Recognition of Csx16 by an antibody Fv

The CRISPR-associated protein Csx16 from Betaproteobacteria presented a chemically mixed site, where a helix, neighboring strands and loops placed hydrophobic side chains among glutamines, histidines and accessible backbone. A binder had to cover the nonpolar surface while leaving the polar groups with hydrogen-bond partners, whether its own or water.

Target sequence: MKTYLITRHPGAVAWFQQQGIQIDQHLPHLNAAQIAPQDKVYGSLPIHLAAQICAIGAEYWHLSLDMPPQLRGQELSATQLNTINARLERFVVTSP

Starting Fv sequence: VH: EVQLQQSGPELEKPGASVKISCKASGYDFTDYAMNWVKQSNGKSLEWIGNIYPLYGLVSYNQKFKGRATLTVDKSSSTAYMQLKSLTSEDSAVYYCARSKVFNLNLQYWGQGTTLTVSS VL: DIQMTQSPASLSASVGETVTITCRASKNVKNRLAWYQQKQGKSPQLLVYNADKLAEGVPSRFSGSGSGTQFSLKINSLQPEDFGSYYCQHYLFQPHTFGGGTKLEIK

Here is the predicted structure of the unmutated complex.
């Protein structure tokens, strides 16, 4: 079992460093060929990629944010992410 | 054969600035965080901060924020720590040390750089 | 900041004895604790990470234990080369703080 963080956001990387979570590899983009069953994937993936991860048999853990409209599109620091309730939630995403 | 080679001893006056280098070899420089540690009086260890070279992402111990600056030169696989507004309390041995980005124990250490600040 | 209280500050023991060094964190650091050895005039070296995992190349006479706020480093069958200083460090939250150190002297 390996644990991946998929994000291009430096603030998200910093936020994950503060959580004390085991991360084996950080990648800016998902490489689905690298993901195996029972792996853990953290990130903010588009829904179809989250479904792909779940179909492989890996766990998808979403970085969830309570994003106010005035902050949309901004690069946020780890401190700012905490102020908007950054948290990890597991989802099981499937395609019919 | 991970190696961290630090620059040589520094002698400075109060109020000056110093920049210490740490050249890394034997691994992909951008895959790991570089940490800096101060050792005072041959005993007390203090974490100064670290840098993740891939993004230039820096974290500082608040005690050193505003006086310490961490940078990297990816092309030469070299990390730098600059310390400004020196006082005699900055006299110490300074280490660079490599960690994983998300498992921050300090796996490999440089040989240390002695800084002496005296009037 | 999380304070790391290390004890004893100094310790004398004979070759072949078993010694234990303790480290207490002022807040829960989970298993994010490392132990380092520093021989006189040298850089620190990682002995134990994540509380109980031996770093590569470290002799099995070293062992780490504990979680949360209480941690120990045990050295079985003490050898002459084990002389030096030992430090704990947590790395859960920033700043990553070190204990005050334990100087181990061989009788």
């Amino acid at each position: 079992m390996k644990t991946y963080l998929i994000t291009r956001h430096p603030g998200a990387v910093a936020w994950f460093q503060q959580q004390g979570i085991q991360i084996d590899q950080h990648l800016p983009h998902l490489n689905a060929a690298q993901i195996a069953p029972q792996d853990k994937v953290y990130g903010s993936l588009p829904i179809h990629l989250a479904a792909q991860i779940c179909a492989i048999g890996a766990e998808y853990w979403h970085l969830s944010l309570d994003m106010p409209p005035q902050l949309r599109g901004q690069e946020l620091s780890a401190t700012q992410l905490n102020t908007i309730n950054a948290r990890l939630e597991r989802f099981v995403v499937t395609s019919p | 054969e991970v190696q961290l080679q630090q620059s040589g001893p520094e002698l400075e006056k109060p109020g000056a600035s110093v920049k210490i280098s740490c050249k890394a070899s034997g691994y992909d420089f951008t895959d790991y965080a570089m940490n800096w540690v101060k050792q005072s009086n041959g005993k007390s260890l203090e974490w100064i901060g670290n840098i993740y070279p891939l993004y230039g992402l820096v974290s500082y111990n608040q005690k050193f924020k505003g006086r310490a600056t961490l940078t990297v030169d990816k092309s030469s696989s070299t990390a730098y720590m600059q310390l400004k507004s020196l006082t005699s309390e900055d006299s110490a041995v300074y280490y660079c040390a490599r960690s994983k980005v998300f498992n921050l124990n300090l796996q490999y250490w440089g040989q240390g750089t002695t800084l002496t600040v005296s009037s | 900041d999380i304070q790391m209280t290390q004890s004893p500050a100094s310790l004398s023991a004979s070759v072949g004895e078993t010694v234990t060094i303790t480290c207490r964190a002022s807040k829960n650091v989970k298993n994010r604790l490392a132990w380092y050895q520093q021989k006189q005039g040298k850089s620190p070296q990682l002995l134990v990470y994540n509380a109980d995992k031996l770093a590569e190349g470290v002799p099995s006479r070293f062992s780490g234990s504990g979680s949360g706020t209480q941690f120990s480093l045990k050295i079985n069958s003490l050898q002459p080369e084990d002389f030096g200083s030992y430090y704990c460090q947590h790395y859960l939250f920033q700043p990553h703080t070190f204990g005050g150190g334990t100087k181990l002297e061989i009788k």

Every complex described here was a computed model, and every outcome was a prediction drawn from such models, with nothing measured. The prefixes H: and L: mark the binder's heavy and light chains, and residues without a prefix belong to the target. Numbering is sequential along each chain and follows no antibody scheme.

In the starting model, H:F102 of CDR-H3 sat among target residues L5, V13, F16, Q17, I23 and H26, and its neighbor H:V101 made a backbone hydrogen bond to Q17. From CDR-H2, H:Y52 lay against V13 and hydrogen-bonded to H26, H:Y55 covered P10 and H26, and H:L57 met V13 and A14. In the light chain, L:L92 rested on G20. Each mutant was made from the best design so far, called the baseline, and compared with it.

1. H:F102Y ranked worse than the starting design. The phenylalanine had occupied a largely hydrophobic hollow lined by L5, V13, F16 and I23, whereas the tyrosine mutant could not be placed on the target with confidence. Burying a hydroxyl without a partner costs hydration, which was a plausible reason for the loss.

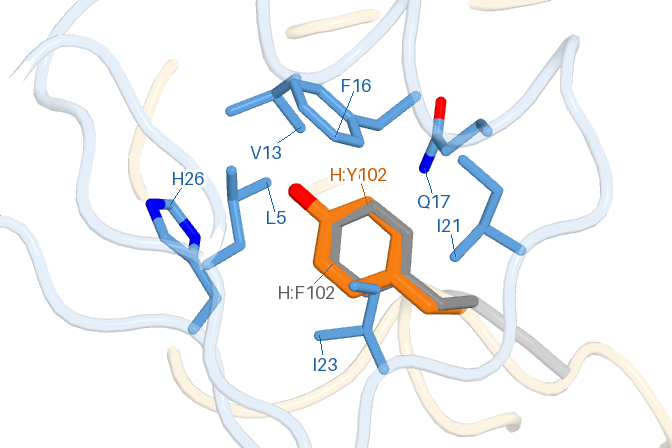
H:F102Y is shown among target L5, V13, F16 and I23, with the old side chain in gray, the new one in orange and target residues in blue. Throughout, dashed lines are the polar contacts of just the one model drawn; some don't hold up in repeat predictions, and the text doesn't count them.

2. Predicted affinity fell with H:S59L/H:F102V. H:S59 in CDR-H2 had only grazed Q17, while H:F102 had touched both helix and strand, and the mutant yielded no reliable binding geometry. Valine is hydrophobic but much shorter than phenylalanine, so it probably underfilled the hollow, although the new leucine could also have contributed.

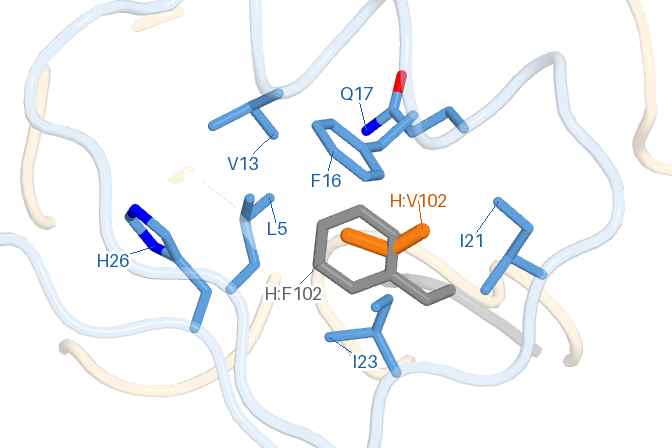
H:F102V is shown with target L5, V13, F16, Q17 and I23.

3. H:Y55F was computed to be favorable and became the baseline. This CDR-H2 ring kept its contacts with P10 and H26 and added R8 and V13. Since only a hydroxyl had been removed, the likely explanation was that a less polar ring settled more easily against the proline and valine, with less water to shed.

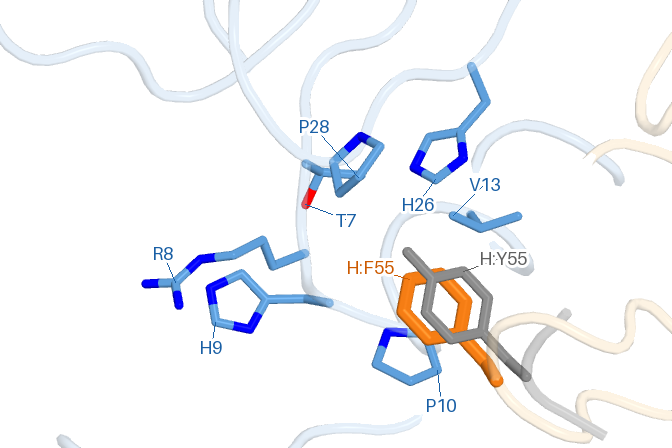
H:Y55F is drawn beside target R8, P10, V13 and H26.

4. H:L54Y left predicted affinity about the same and was not kept. The leucine in CDR-H2 had brushed H26 and P28, and the tyrosine lay more fully against both. An aromatic face suits histidine and proline rings, but the added contact brought no clear benefit in this setting.

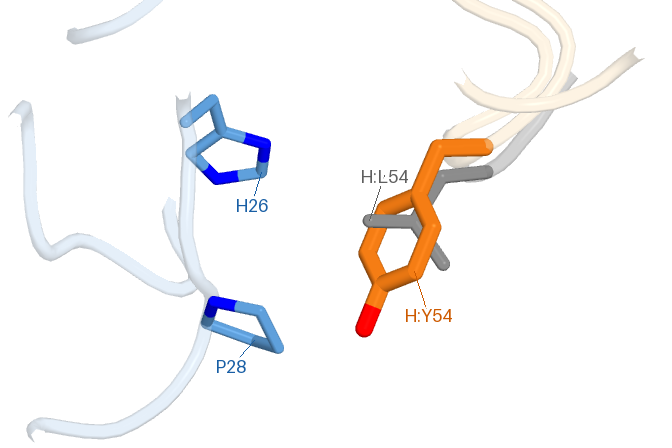
H:L54Y appears next to target H26 and P28.

5. The calculation was essentially indifferent to H:N103K/L:V29I, and the baseline stood. H:N103 in CDR-H3 had lightly touched Q22, I23 and D24. The lysine held no lasting contact, despite the nearby negative charge of D24. Position L:29 in CDR-L1 did not engage the target as either valine or isoleucine, so little was exchanged at the interface.

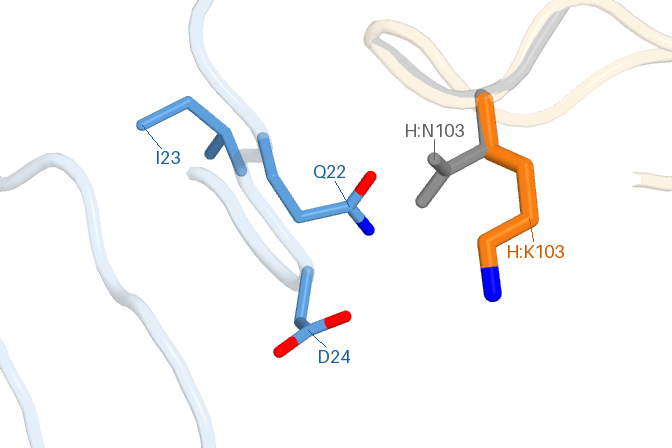
H:N103K is shown near target Q22, I23 and D24.

6. L:F93N/L:Q94F ranked about level with the baseline and was set aside. The pair in effect moved an aromatic ring one place along CDR-L3. L:F93 had skimmed Q18 and G20, and the asparagine retained only a light touch on Q18. L:F94 lay against Q17 and Q18, where the original glutamine had made no steady contact, and H:V101 also gained packing against Q17. The two mutations may have offset each other, or both may have mattered little.

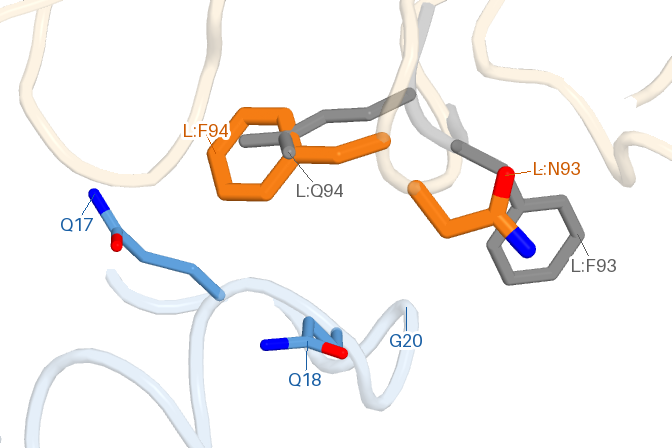
L:Q94F and L:F93N are drawn with target Q17, Q18 and G20.

7. H:L57V brought a predicted loss. The CDR-H2 leucine had rested on V13 and A14 of the target helix, and with valine the complex was no longer confidently modeled. Valine is shorter and branches closer to the backbone, so it probably could not reach this nonpolar patch in the same way.

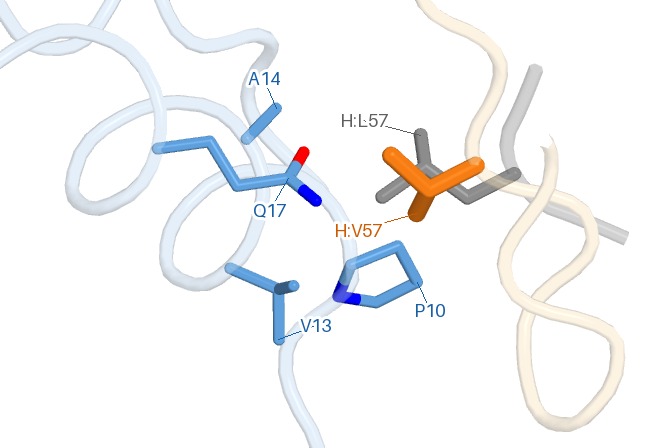
H:L57V is shown alongside target P10, V13, A14 and Q17.

8. H:Y52H/L:R32N was strongly disfavored by the calculation. H:Y52 had contacted V13 and H26 and hydrogen-bonded to the latter, while L:R32 in CDR-L1 had hydrogen-bonded to Q22. No dependable pose emerged for the mutant. Both replacements can form hydrogen bonds, but their shorter side chains may have failed to span the same distances. The loss could not be divided between them.

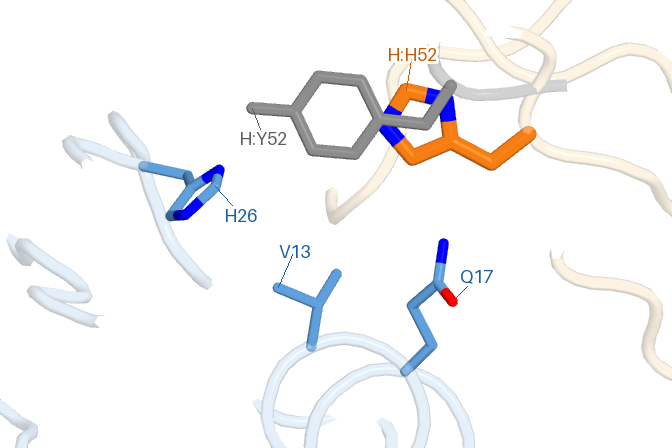
H:Y52H appears with target V13, Q17 and H26.

9. Predicted affinity rose with L:V29I/L:Q94F, and both mutations entered the baseline. L:F94 lay against Q17, giving that position a contact it had lacked, and the retained L:F93 now pressed on Q18. L:I29 remained out of steady contact. Aromatic rings can cover the methylenes and flat amides of glutamines, which made the adjacent phenylalanines an attractive explanation, although an indirect contribution from the isoleucine was not excluded.

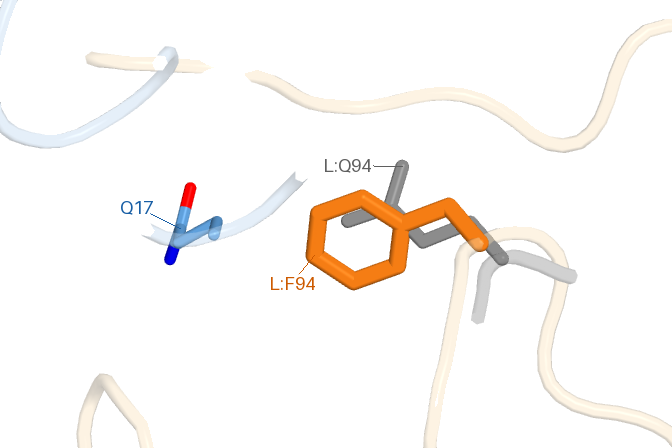
L:Q94F is drawn beside target Q17.

10. L:K30S/L:F93N was computed to be unfavorable. L:K30 in CDR-L1 had donated a hydrogen bond to the backbone of G20, and L:F93 had covered Q18 and G20. Neither smaller replacement kept a steady hold on the target. Glycine leaves its backbone unusually open to approach, and the mutant appeared to have given up two ways of using that opening.

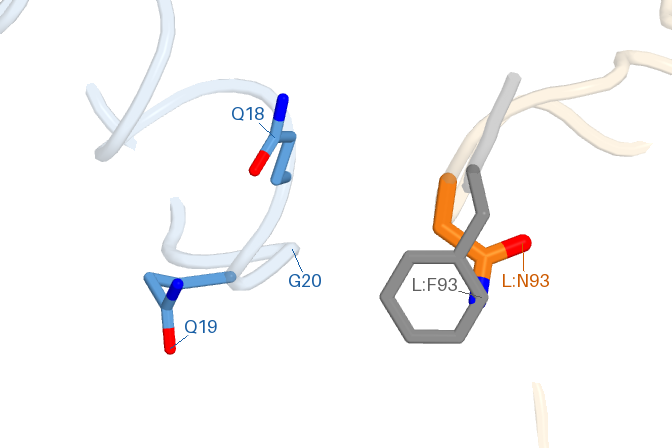
L:F93N is shown with target Q18, Q19 and G20.

11. A large predicted loss followed H:L104K/L:F94L. H:L104 in CDR-H3 had made no persistent target contact, and the lysine only grazed Q17. Leucine at L:94 lost the ring's contact with Q17, while the bond from L:K30 to G20 and the packing of L:F93 on Q18 also disappeared. The disturbance thus spread across the light-chain contacts, and either the missing ring or the new charge could have started it.

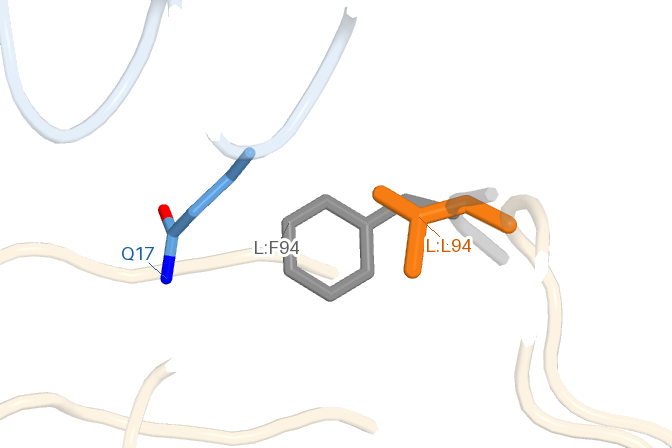
L:F94L appears next to target Q17.

12. L:R32T/L:F93W ranked worse than the baseline. Threonine did not replace the arginine's hydrogen bond to Q22, and tryptophan traded the phenylalanine's contacts with Q18 and G20 for a glancing one with Q17. One side chain seemed too short and the other too bulky for the original arrangement, though their effects were not separated.

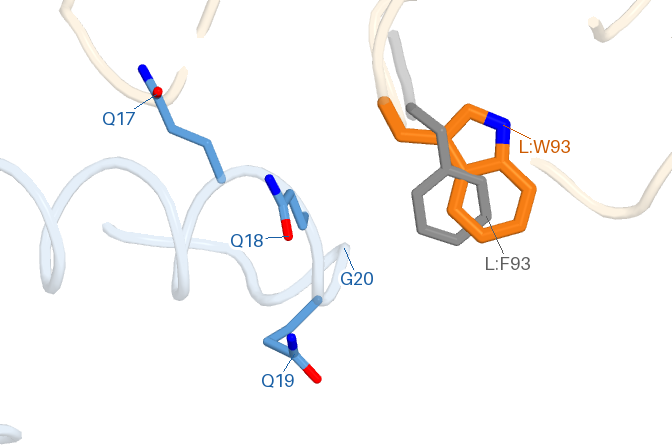
L:F93W is drawn with target Q17, Q18, Q19 and G20.

13. With H:L57Y/H:F102T, predicted affinity fell steeply. The leucine on V13 and A14 and the phenylalanine in the hydrophobic hollow were replaced together, and the model gave no trustworthy placement. A small, polar threonine was presumably a poor occupant of the hollow, in keeping with the earlier losses involving H:F102. Tyrosine may also have crowded the helix, but this mutant could not establish that.

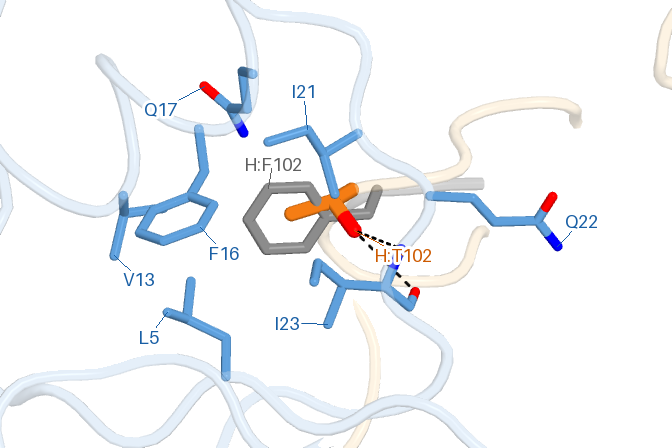
H:F102T is shown among target L5, V13, F16, Q17 and I23.

14. L:F93N on its own was disfavored by the calculation. The contacts with Q18 and G20 vanished, as did the hydrogen bond from the unchanged L:K30 to the G20 backbone. The ring therefore seemed both to cover the target and to support a neighboring polar contact. This result also suggested that, in mutant 6, losing L:F93 had masked a benefit from L:F94.

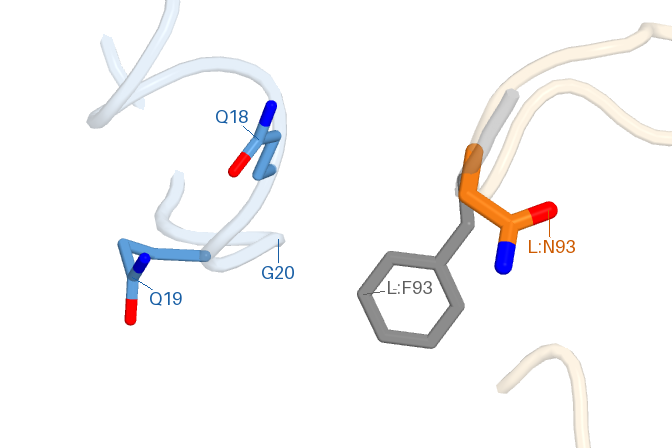
L:F93N is drawn beside target Q18, Q19 and G20.

15. H:L54Y/L:F93N produced no clear predicted change and was not carried forward. The asparagine again lost contact with Q18 and G20, and the hydrogen bonds from L:K30 and L:R32 both went. On the heavy chain, H:Y54 lay against H26 and P28, and H:F55 gained a contact with H9. Because L:F93N alone had ranked worse on the same baseline, the tyrosine appeared to compensate here, although it had been neutral in mutant 4.

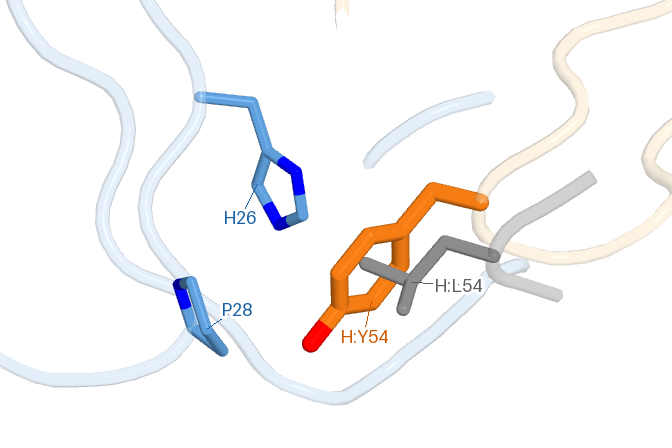
H:L54Y is shown with target H26 and P28.

16. H:L54Y/L:H96L gave a predicted gain and became the baseline. The tyrosine rested on P28, replacing the leucine's faint touch on H26, and H:F55 again reached H9, this time with the light-chain hydrogen bonds preserved. Position L:96 in CDR-L3 had no steady target contact before or after. The new packing offered one explanation, but given the tyrosine's neutral result in mutant 4, an indirect effect of L:H96L remained possible.

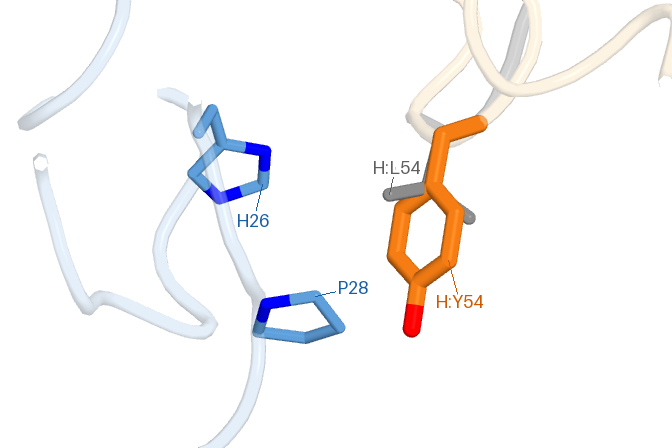
H:L54Y appears alongside target H26 and P28.

17. The calculation disfavored H:Y54F/L:F94N. Phenylalanine at H:54 kept the contact with P28 and added H26, whereas asparagine at L:94 let go of Q17, and L:F93 lost its contact with G20. The missing contacts pointed to the light chain as the likelier source of the loss, though a role for the tyrosine hydroxyl was not ruled out.

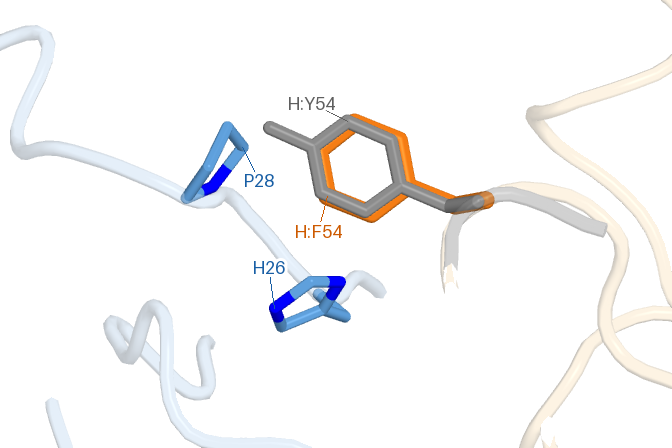
H:Y54F is drawn next to target H26 and P28.

18. H:Q107E was computed to be roughly neutral and was not adopted. Neither the amide nor the carboxylate at this CDR-H3 position held a contact with the target, which probably explained why the added charge mattered so little.

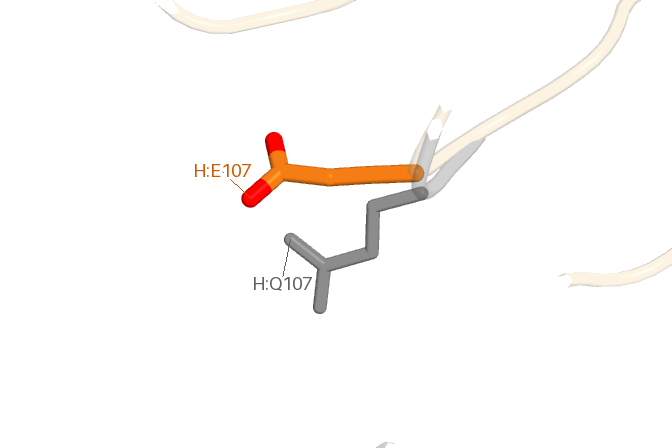
H:Q107E is shown with no target residue close enough to be drawn.

The best design overall was mutant 16, which carried H:L54Y/H:Y55F/L:V29I/L:Q94F/L:H96L relative to the starting Fv. It ranked far better than the start in predicted affinity, and its interface was modeled with moderate confidence.

Final Fv sequence: VH: EVQLQQSGPELEKPGASVKISCKASGYDFTDYAMNWVKQSNGKSLEWIGNIYPYFGLVSYNQKFKGRATLTVDKSSSTAYMQLKSLTSEDSAVYYCARSKVFNLNLQYWGQGTTLTVSS VL: DIQMTQSPASLSASVGETVTITCRASKNIKNRLAWYQQKQGKSPQLLVYNADKLAEGVPSRFSGSGSGTQFSLKINSLQPEDFGSYYCQHYLFFPLTFGGGTKLEIK

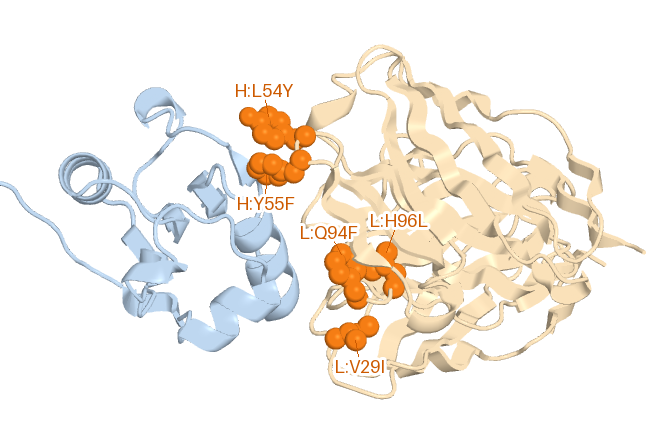
The whole final complex is shown with the target in pale blue, the binder in pale orange and the side chains that differ from the start as orange spheres.

The predictions favored a binder that covered the hydrophobic surface around V13 with closely fitted side chains. That meant phenylalanine at H:102 among L5, V13, F16 and I23, leucine at H:57 on V13 and A14, and phenylalanine at H:55 across R8, H9, P10, V13 and H26. Tyrosine at H:52 combined packing with a hydrogen bond to H26, while tyrosine at H:54 covered P28, with a benefit that seemed to depend on the rest of the design.

Along the more polar stretch from Q17 to I23, the predictions favored phenylalanines at both L:93 and L:94, lying against G20 and Q17 respectively. Long hydrogen-bond donors accompanied them, with L:K30 reaching the G20 backbone and L:R32 reaching Q22, although neither was tested alone. A backbone hydrogen bond from H:V101 to Q17 and a bond from H:N103 to the I23 backbone completed the modeled interface.

The clearest things to avoid were a ring hydroxyl at H:102 or H:55, a shorter side chain at H:57, and a small polar residue in place of the ring at L:93. Paired mutations also argued against shortening H:Y52, H:F102, L:K30 or L:R32, enlarging L:F93, removing the ring at L:94, or putting lysine at H:104. In these models, the site favored nonpolar side chains of matching size, bordered by polar ones long enough to reach their partners.